Side-chain preferences of an antibody Fv designed against the DRBM domain of A464R

The target is the DRBM (double-stranded RNA-binding motif) domain of putative protein A464R from Paramecium bursaria Chlorella virus 1. The site lies mostly on its β-strands, where hydrophobic and charged side chains mingle, and extends onto neighbouring helices.

Target sequence: NYKDRLLKHTRKVELPRPEFVSVFEKGGANPSFIVDVVINGQKISTGTGKSRKDAEQNASKIALHTMGV

Starting Fv: VH: QVQLVQSGAEVKKPGASVKVSCKASGYTFTNYAMNWVRQAPRQGLEWMGMIYVDPGITRYAQKFKDRVTMTRDTSTSTVYMELSSLRSEDTAVYYCARIGGDEDLHALEYWGQGTLVTVSS VL: DIVMTQTPLSLSVTPGQPASISCRSSESFLIDDDFTLLYWYLHKPGQPPQLLIYLASNRASGVPDRFSGSGSGTDFTLKISRVEAEDVGVYYCMQDGETENTFGGGTKVEIK

Structure prediction before any mutation:
Amino acid sequence: NYKDRLLKHTRKVELPRPEFVSVFEKGGANPSFIVDVVINGQKISTGTGKSRKDAEQNASKIALHTMGV
Amino acid sequence: QVQLVQSGAEVKKPGASVKVSCKASGYTFTNYAMNWVRQAPRQGLEWMGMIYVDPGITRYAQKFKDRVTMTRDTSTSTVYMELSSLRSEDTAVYYCARIGGDEDLHALEYWGQGTLVTVSS
Amino acid sequence: DIVMTQTPLSLSVTPGQPASISCRSSESFLIDDDFTLLYWYLHKPGQPPQLLIYLASNRASGVPDRFSGSGSGTDFTLKISRVEAEDVGVYYCMQDGETENTFGGGTKVEIK
Repeated sequence: NYKDRLLKHTRKVELPRPEFVSVFEKGGANPSFIVDVVINGQKISTGTGKSRKDAEQNASKIALHTMGV
Repeated sequence: QVQLVQSGAEVKKPGASVKVSCKASGYTFTNYAMNWVRQAPRQGLEWMGMIYVDPGITRYAQKFKDRVTMTRDTSTSTVYMELSSLRSEDTAVYYCARIGGDEDLHALEYWGQGTLVTVSS
Repeated sequence: DIVMTQTPLSLSVTPGQPASISCRSSESFLIDDDFTLLYWYLHKPGQPPQLLIYLASNRASGVPDRFSGSGSGTDFTLKISRVEAEDVGVYYCMQDGETENTFGGGTKVEIK
């Protein structure tokens, strides 16, 4: 679970808790979600998905990669 | 039909503040982030920052972070940009711009008509 | 912070001829989902800016197919295969960066 790994990592290195913020969301027949991971006002990553949960997981995966974790 | 209607032109003195509004219609206001971009006379476009309408978190360009505040009012579907300690260099047309969503991520697809702010002594 | 450099600063084109605009970023911000966070806008006098290209190569809705974007990493190009009078304006690239979004300095396109 990439989101759980990101939350654990940020606590370990004493960064502020990541905010998972919606850039865009659309429900219905063709759902689409875009989520940014924001720490200290900085966008660490952007993830997309067919659900909020999927977008958050993808954003967390990218954030971990960007941080070298 | 997505529409972004901004407040009217303003004339300000150096040191004052200005608050520009951007009223959104034609879509679910809380589903889309909103950006602010300006253009000073004979200058290029300059991104000032953005607000994630839900829950109201902001990101500001470094140049403006100490002087800009972006807020929203979900009951009126309106975003605000306030710029303080105005200087003559802040004379510009200010635009709100909404992202397109779906595949285009942070692309600025819908733009307000622009608000001219003139700073003169 | 990312610096976006556009060339040329201006371009005077005979109607019907091609045009090419270059955008170079000081660093690349690519994500594992193959997103190239590069966008092109056209700003015509008296109008708000208009999105032309998103994610380096995708035309926005309603944008004619004479506009194409290409490039990856730090080097990107916008091409207009046959310039028309309605294409006059200032073209901007923009990169979605970690701290902020950054516009290039602009390229003015005029009809000769």

Binder residues carry the prefix VH or VL and are numbered sequentially along each chain, not by an antibody scheme. Unprefixed residues belong to the target. None of these antibodies has been made or assayed, so both structures and outcomes are predictions. Each candidate is built on the baseline, the best design so far, and compared with it.

Candidate 1. The substitution is D to E at VH position 102, in CDR-H3. The aspartate rests against F24, forms a salt bridge with K26 and hydrogen-bonds to S32. Predicted affinity is essentially unaltered, and the baseline stays. Glutamate keeps the F24 contact and the salt bridge but not the bond to S32, which suggests that this bond is dispensable.

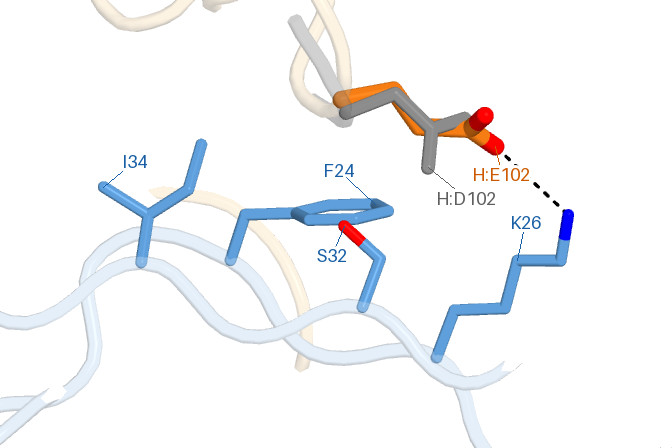
D to E at VH 102 beside F24, K26, S32 and I34, with the old side chain gray, the new one orange and target residues blue. Throughout, dashed lines are the polar contacts of just the one model drawn; some don't hold up in repeat predictions, and the text doesn't count them.

Candidate 2. G to I at VH position 101 replaces a CDR-H3 glycine that only grazes F24 and I34. In the prediction, this variant seems to bind far less strongly than the baseline. No reliable pose emerges. The loop may lack room for a side chain, or may need a backbone conformation that favors glycine.

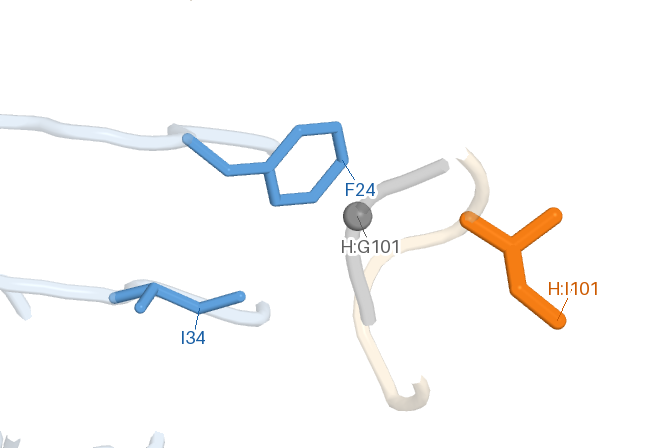
G to I at VH 101, with F24 and I34.

Candidate 3. Y to N at VH position 52, in CDR-H2, replaces a tyrosine that lies across V21, V23, D36 and V38 and hydrogen-bonds to D36. Against the baseline, the computed result is far worse. The Fv cannot be placed with confidence. Asparagine can form hydrogen bonds, but is probably too short and polar to cover the valines.

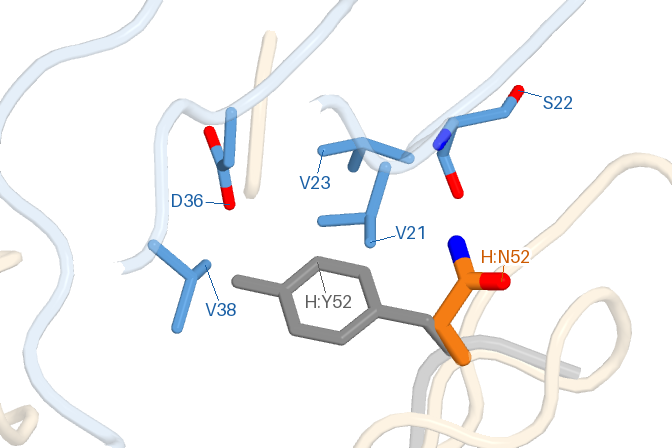
Y to N at VH 52, overlaid on the earlier pose, with V21, V23, D36 and V38.

Candidate 4. Y to L at VH position 52 puts an aliphatic side chain in place of the same ring over the valines and D36. Predicted affinity is severely compromised. There is no dependable pose to inspect, but hydrophobicity alone appears insufficient: leucine lacks the reach, flat face and hydroxyl of tyrosine.

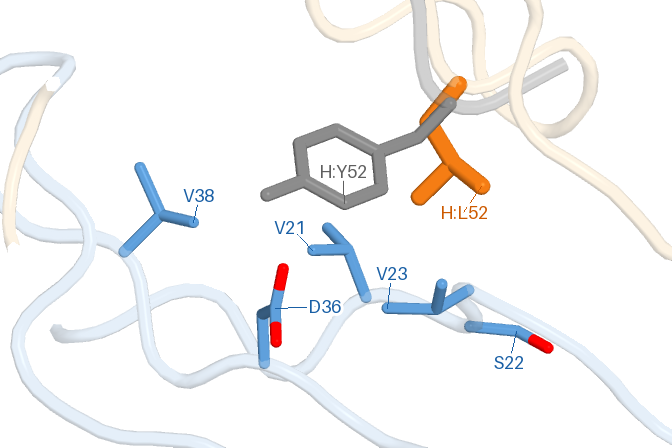
Y to L at VH 52, overlaid on the earlier pose, with V21, V23, D36 and V38.

Candidate 5. R to Y at VH position 59, in CDR-H2, replaces an arginine that lies against K43 despite their shared positive charge. The variant is expected to bind much more weakly than the baseline. Its placement is uncertain, and the contacts do not explain so large a loss. Removing an apparent repulsion evidently need not help.

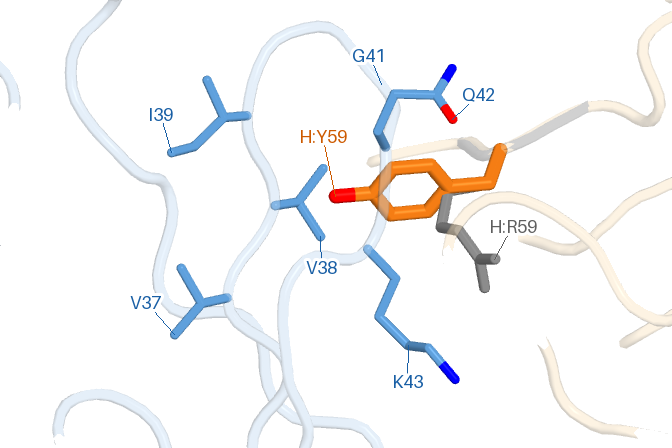
R to Y at VH 59, set on the earlier pose near V38, G41, Q42 and K43.

Candidate 6. D to F at VL position 32, in CDR-L1, replaces an aspartate in marginal contact with I62. The computed comparison comes out better, and this becomes the baseline. The ring settles against S45 and T46, while VH H106 gains contact with T46. A large nonpolar side chain probably covers surface that a small, well-hydrated carboxylate leaves unused.

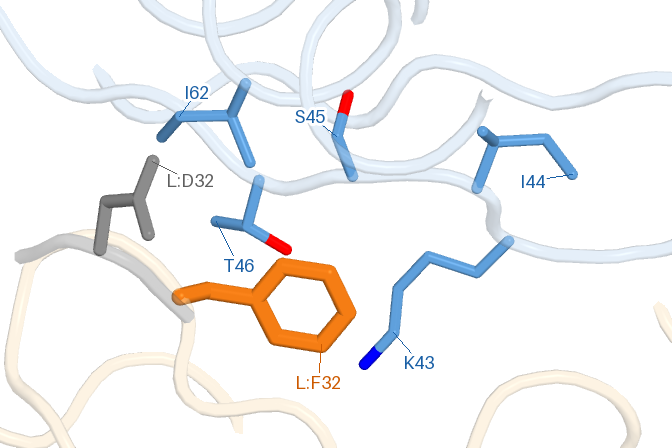
D to F at VL 32, with the old binder laid onto the new pose near S45, T46 and I62.

Candidate 7. F to E at VL position 32 exchanges the ring on S45 and T46 for an acid. Predicted affinity is compromised, so phenylalanine stays. Glutamate touches H65 instead. Both acids rank below phenylalanine, which supports a preference for nonpolar bulk over added length alone.

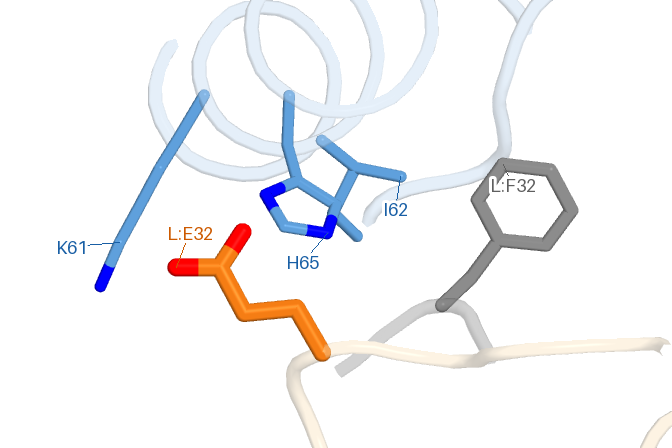
F to E at VL 32, with the old binder laid onto the new pose near K61, I62 and H65.

Candidate 8. I to G at VH position 99 removes a CDR-H3 side chain lying on V23 and F24, while F to D at VL position 32 removes the ring on S45 and T46. Modelled binding seems far weaker than the baseline's, with no credible pose. The VL substitution undoes candidate 6. The size of the drop suggests that losing the isoleucine's hydrophobic packing adds a cost of its own.

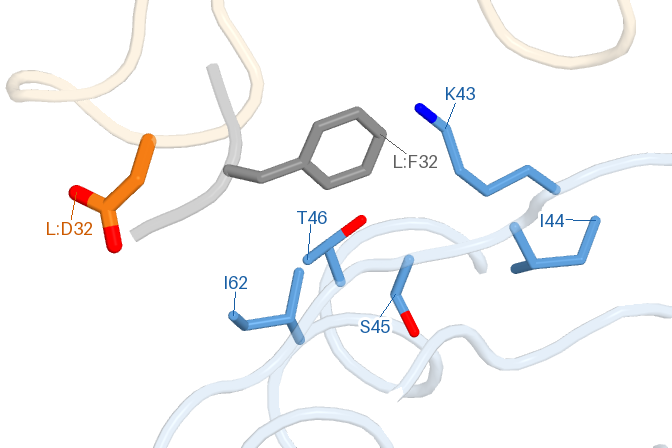
F to D at VL 32, overlaid on the earlier pose, with S45, T46 and I62.

Candidate 9. D to V at VH position 102 replaces the aspartate that engages F24, K26 and S32. Relative to the baseline, the prediction is worse. Valine makes nonpolar contact with F24, S32, I34 and T48, but cannot pair with K26. Since glutamate is tolerated here, the salt bridge probably matters more than broader packing.

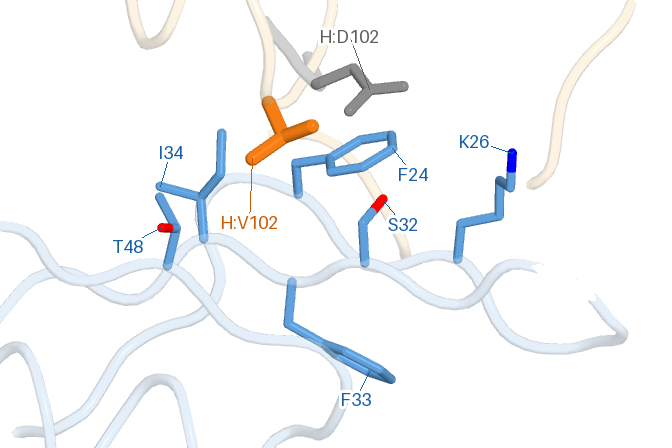
D to V at VH 102, with F24, K26, S32, I34 and T48.

Candidate 10. G to Y at VH position 101 places an aromatic ring where glycine skims F24 and I34. Predicted affinity falls sharply. As with isoleucine, no convincing complex forms in the model, so the difficulty probably extends beyond β-branching to bulk in general.

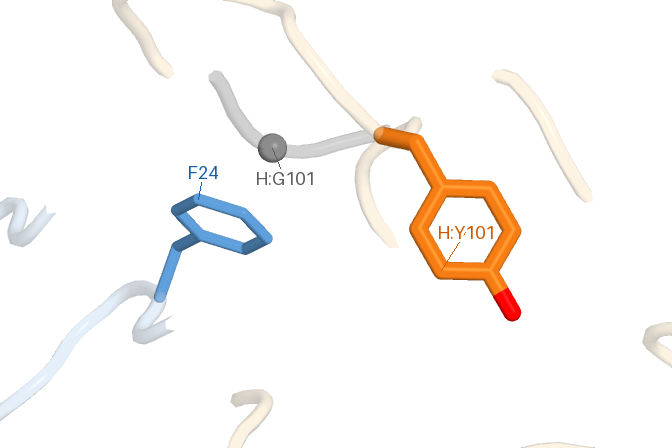
G to Y at VH 101, set on the earlier pose beside F24.

Candidate 11. D to E at VL position 34, in CDR-L1, comes with E to R at VL position 98, in CDR-L3. The old aspartate has no persistent target contact, and the old glutamate shares a backbone hydrogen bond with K43. The variant is predicted to bind more strongly, and both substitutions enter the baseline. The new residues only brush the target, VL E34 at I62 and VL R98 at K43. Around them, VL F35 gains packing with T48, VL T99 gains packing with Q42, and VL D96 gains a backbone hydrogen bond to K43, while VL F32 leaves T46. The benefit may come from a resettling of the VL loops, and neither substitution can be credited alone.

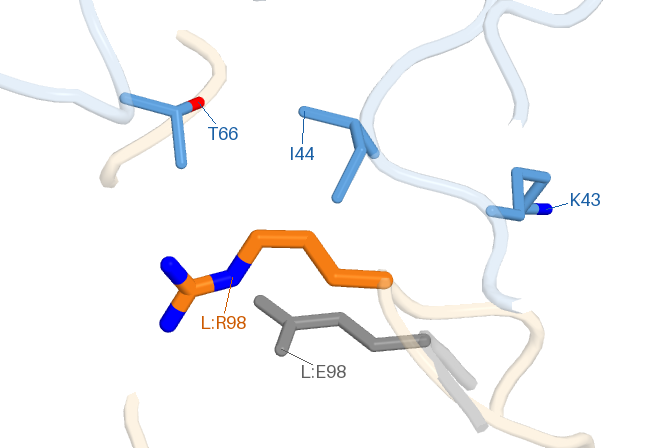
E to R at VL 98, with K43, I44 and T66.

Candidate 12. N to Y at VH position 31, in CDR-H1, replaces an asparagine that rests on E25 and bonds to its backbone through both main chain and side chain. The computed outcome is worse than the baseline. Tyrosine keeps the packing and the main-chain bond but loses the side-chain bond. VH A33 also loses packing with V23, as does VH I99 with F24. The compact amide probably lets the loop sit closer to this strand.

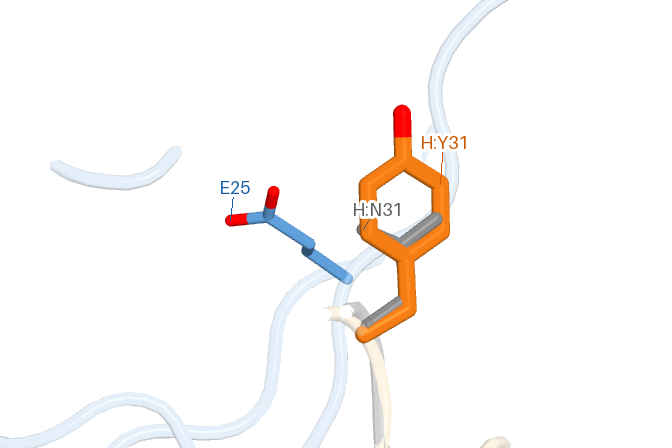
N to Y at VH 31, beside E25.

Candidate 13. P to K at VH position 55 replaces a CDR-H2 proline with no lasting target contact. Predicted affinity is improved, and lysine is carried forward. It hydrogen-bonds to the backbone of F20, and VH H106 gains packing with D36. The new bond, perhaps helped by a less constrained loop, seems to outweigh the like charges now close together: VH K55 near target R52, and VH D54 near E25.

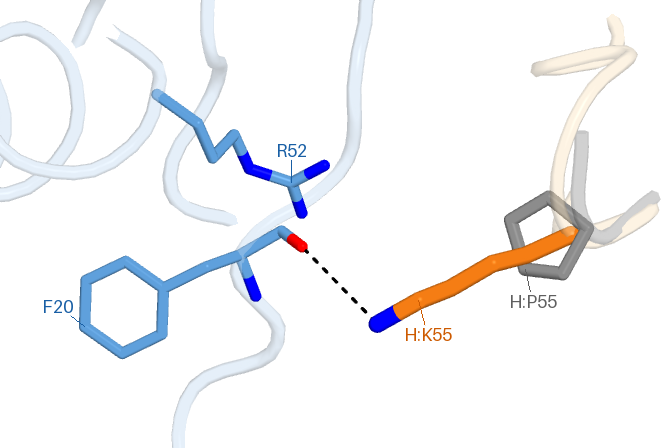
P to K at VH 55, with target F20 and R52.

Candidate 14. D to N at VH position 102 is paired with F to Y at VL position 35, in CDR-L1. The aspartate engages F24, K26 and S32, and the phenylalanine leans on T48. Modelled binding seems weaker than the baseline's. Asparagine retains only F24, while tyrosine trades packing for a hydrogen bond to T48. Elsewhere, VL R98 gains a backbone bond with K43 and VH H106 loses its packing with D36. Loss of the K26 salt bridge is a plausible cause, consistent with candidate 9, but the substitutions are not separated.

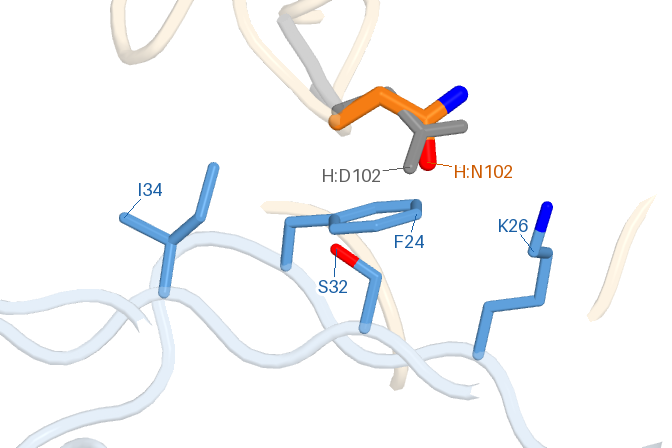
D to N at VH 102, with F24, K26, S32 and I34.

Candidate 15. Y to W at VH position 52 enlarges the ring that covers V21, V23 and V38 and bonds to D36. Against the baseline, the prediction is far worse. Tryptophan still bonds to D36, but leaves V23 and reaches K43. VH N31 loses its bonds to E25 and pairs with the F24 backbone instead, and VH A33 loses its backbone bond to V23. New links from VH D54 to S22 and VH K55 to E19 do not compensate. The larger ring probably pushes CDR-H1 out of register with the target strand.

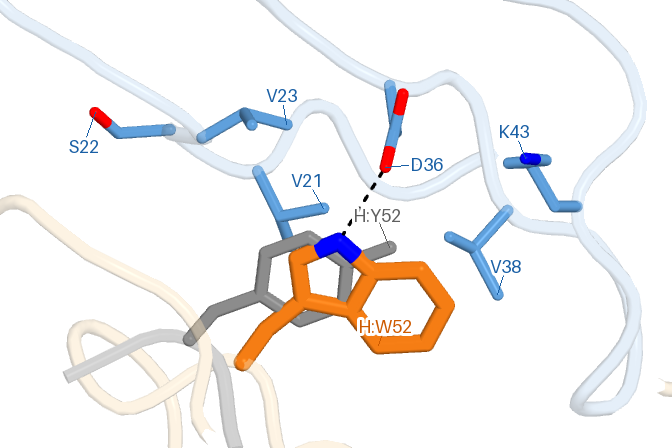
Y to W at VH 52, with V21, V23, D36, V38 and K43.

Candidate 16. A to W at VH position 33, in CDR-H1, accompanies T to L at VL position 99, in CDR-L3. The alanine sits against V23 and shares a backbone hydrogen bond with it, while the threonine touches Q42. Predicted affinity is heavily compromised, and the pose is unresolved. Tryptophan may not fit where the backbones approach so closely, although the leucine could also contribute.

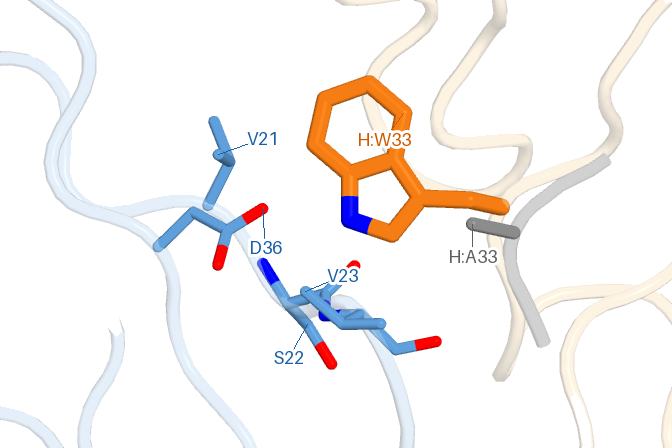
A to W at VH 33, overlaid on the earlier pose, with V21, S22, V23 and D36.

Candidate 17. G to Y at VH position 101, now on the current baseline, again replaces the glycine that lightly touches F24 and I34. The variant is expected to bind far less strongly. Tyrosine merely grazes F24. VH D54 gains contacts with V21 and S22, but VH A33 loses packing with V23 and VH H106 loses its hold on D36. The ring appears to disturb its neighbours while adding little itself.

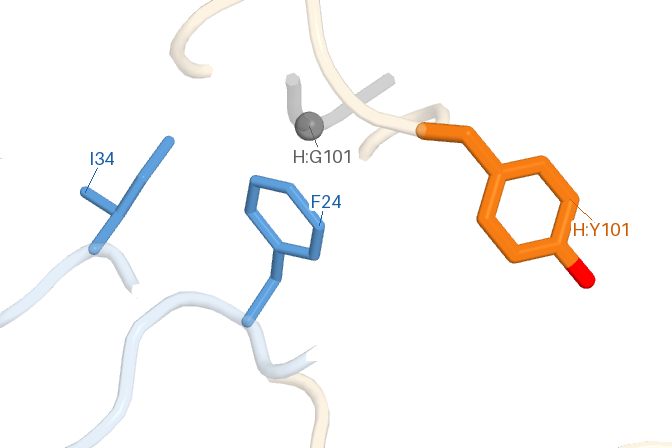
G to Y at VH 101, with F24 and I34.

The best design in the series is candidate 13, predicted to bind far better than the start, with a confidently modelled interface. It carries P to K at VH 55, D to F at VL 32, D to E at VL 34 and E to R at VL 98.

Final Fv: VH: QVQLVQSGAEVKKPGASVKVSCKASGYTFTNYAMNWVRQAPRQGLEWMGMIYVDKGITRYAQKFKDRVTMTRDTSTSTVYMELSSLRSEDTAVYYCARIGGDEDLHALEYWGQGTLVTVSS VL: DIVMTQTPLSLSVTPGQPASISCRSSESFLIFDEFTLLYWYLHKPGQPPQLLIYLASNRASGVPDRFSGSGSGTDFTLKISRVEAEDVGVYYCMQDGRTENTFGGGTKVEIK

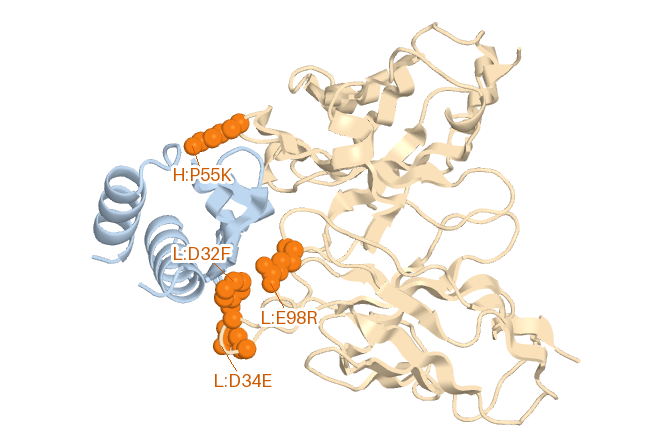
The final complex, with the target pale blue, the binder pale orange and side chains that differ from the start as orange spheres.

The predictions favor a binder that lies closely along the target strand from F20 to E25. In CDR-H1, this means asparagine at VH 31 and probably a small residue at VH 33, pairing with the backbone at E25 and V23. In CDR-H2, it means tyrosine at VH 52 to cover the valines and bond to D36, lysine at VH 55 to reach the F20 backbone, and arginine rather than tyrosine at VH 59. CDR-H3 does best with glycine at VH 101, an acid at VH 102 facing K26, and probably a hydrophobic side chain at VH 99.

On the VL side, the predictions favor phenylalanine over an acid at VL 32, which rests on I62 in the final model, and they favor VL E34 and VL R98 as a pair. They argue against bulk at VH 101, a neutral residue at VH 102, a smaller or larger replacement for VH Y52, and large rings that crowd the backbone pairing of CDR-H1.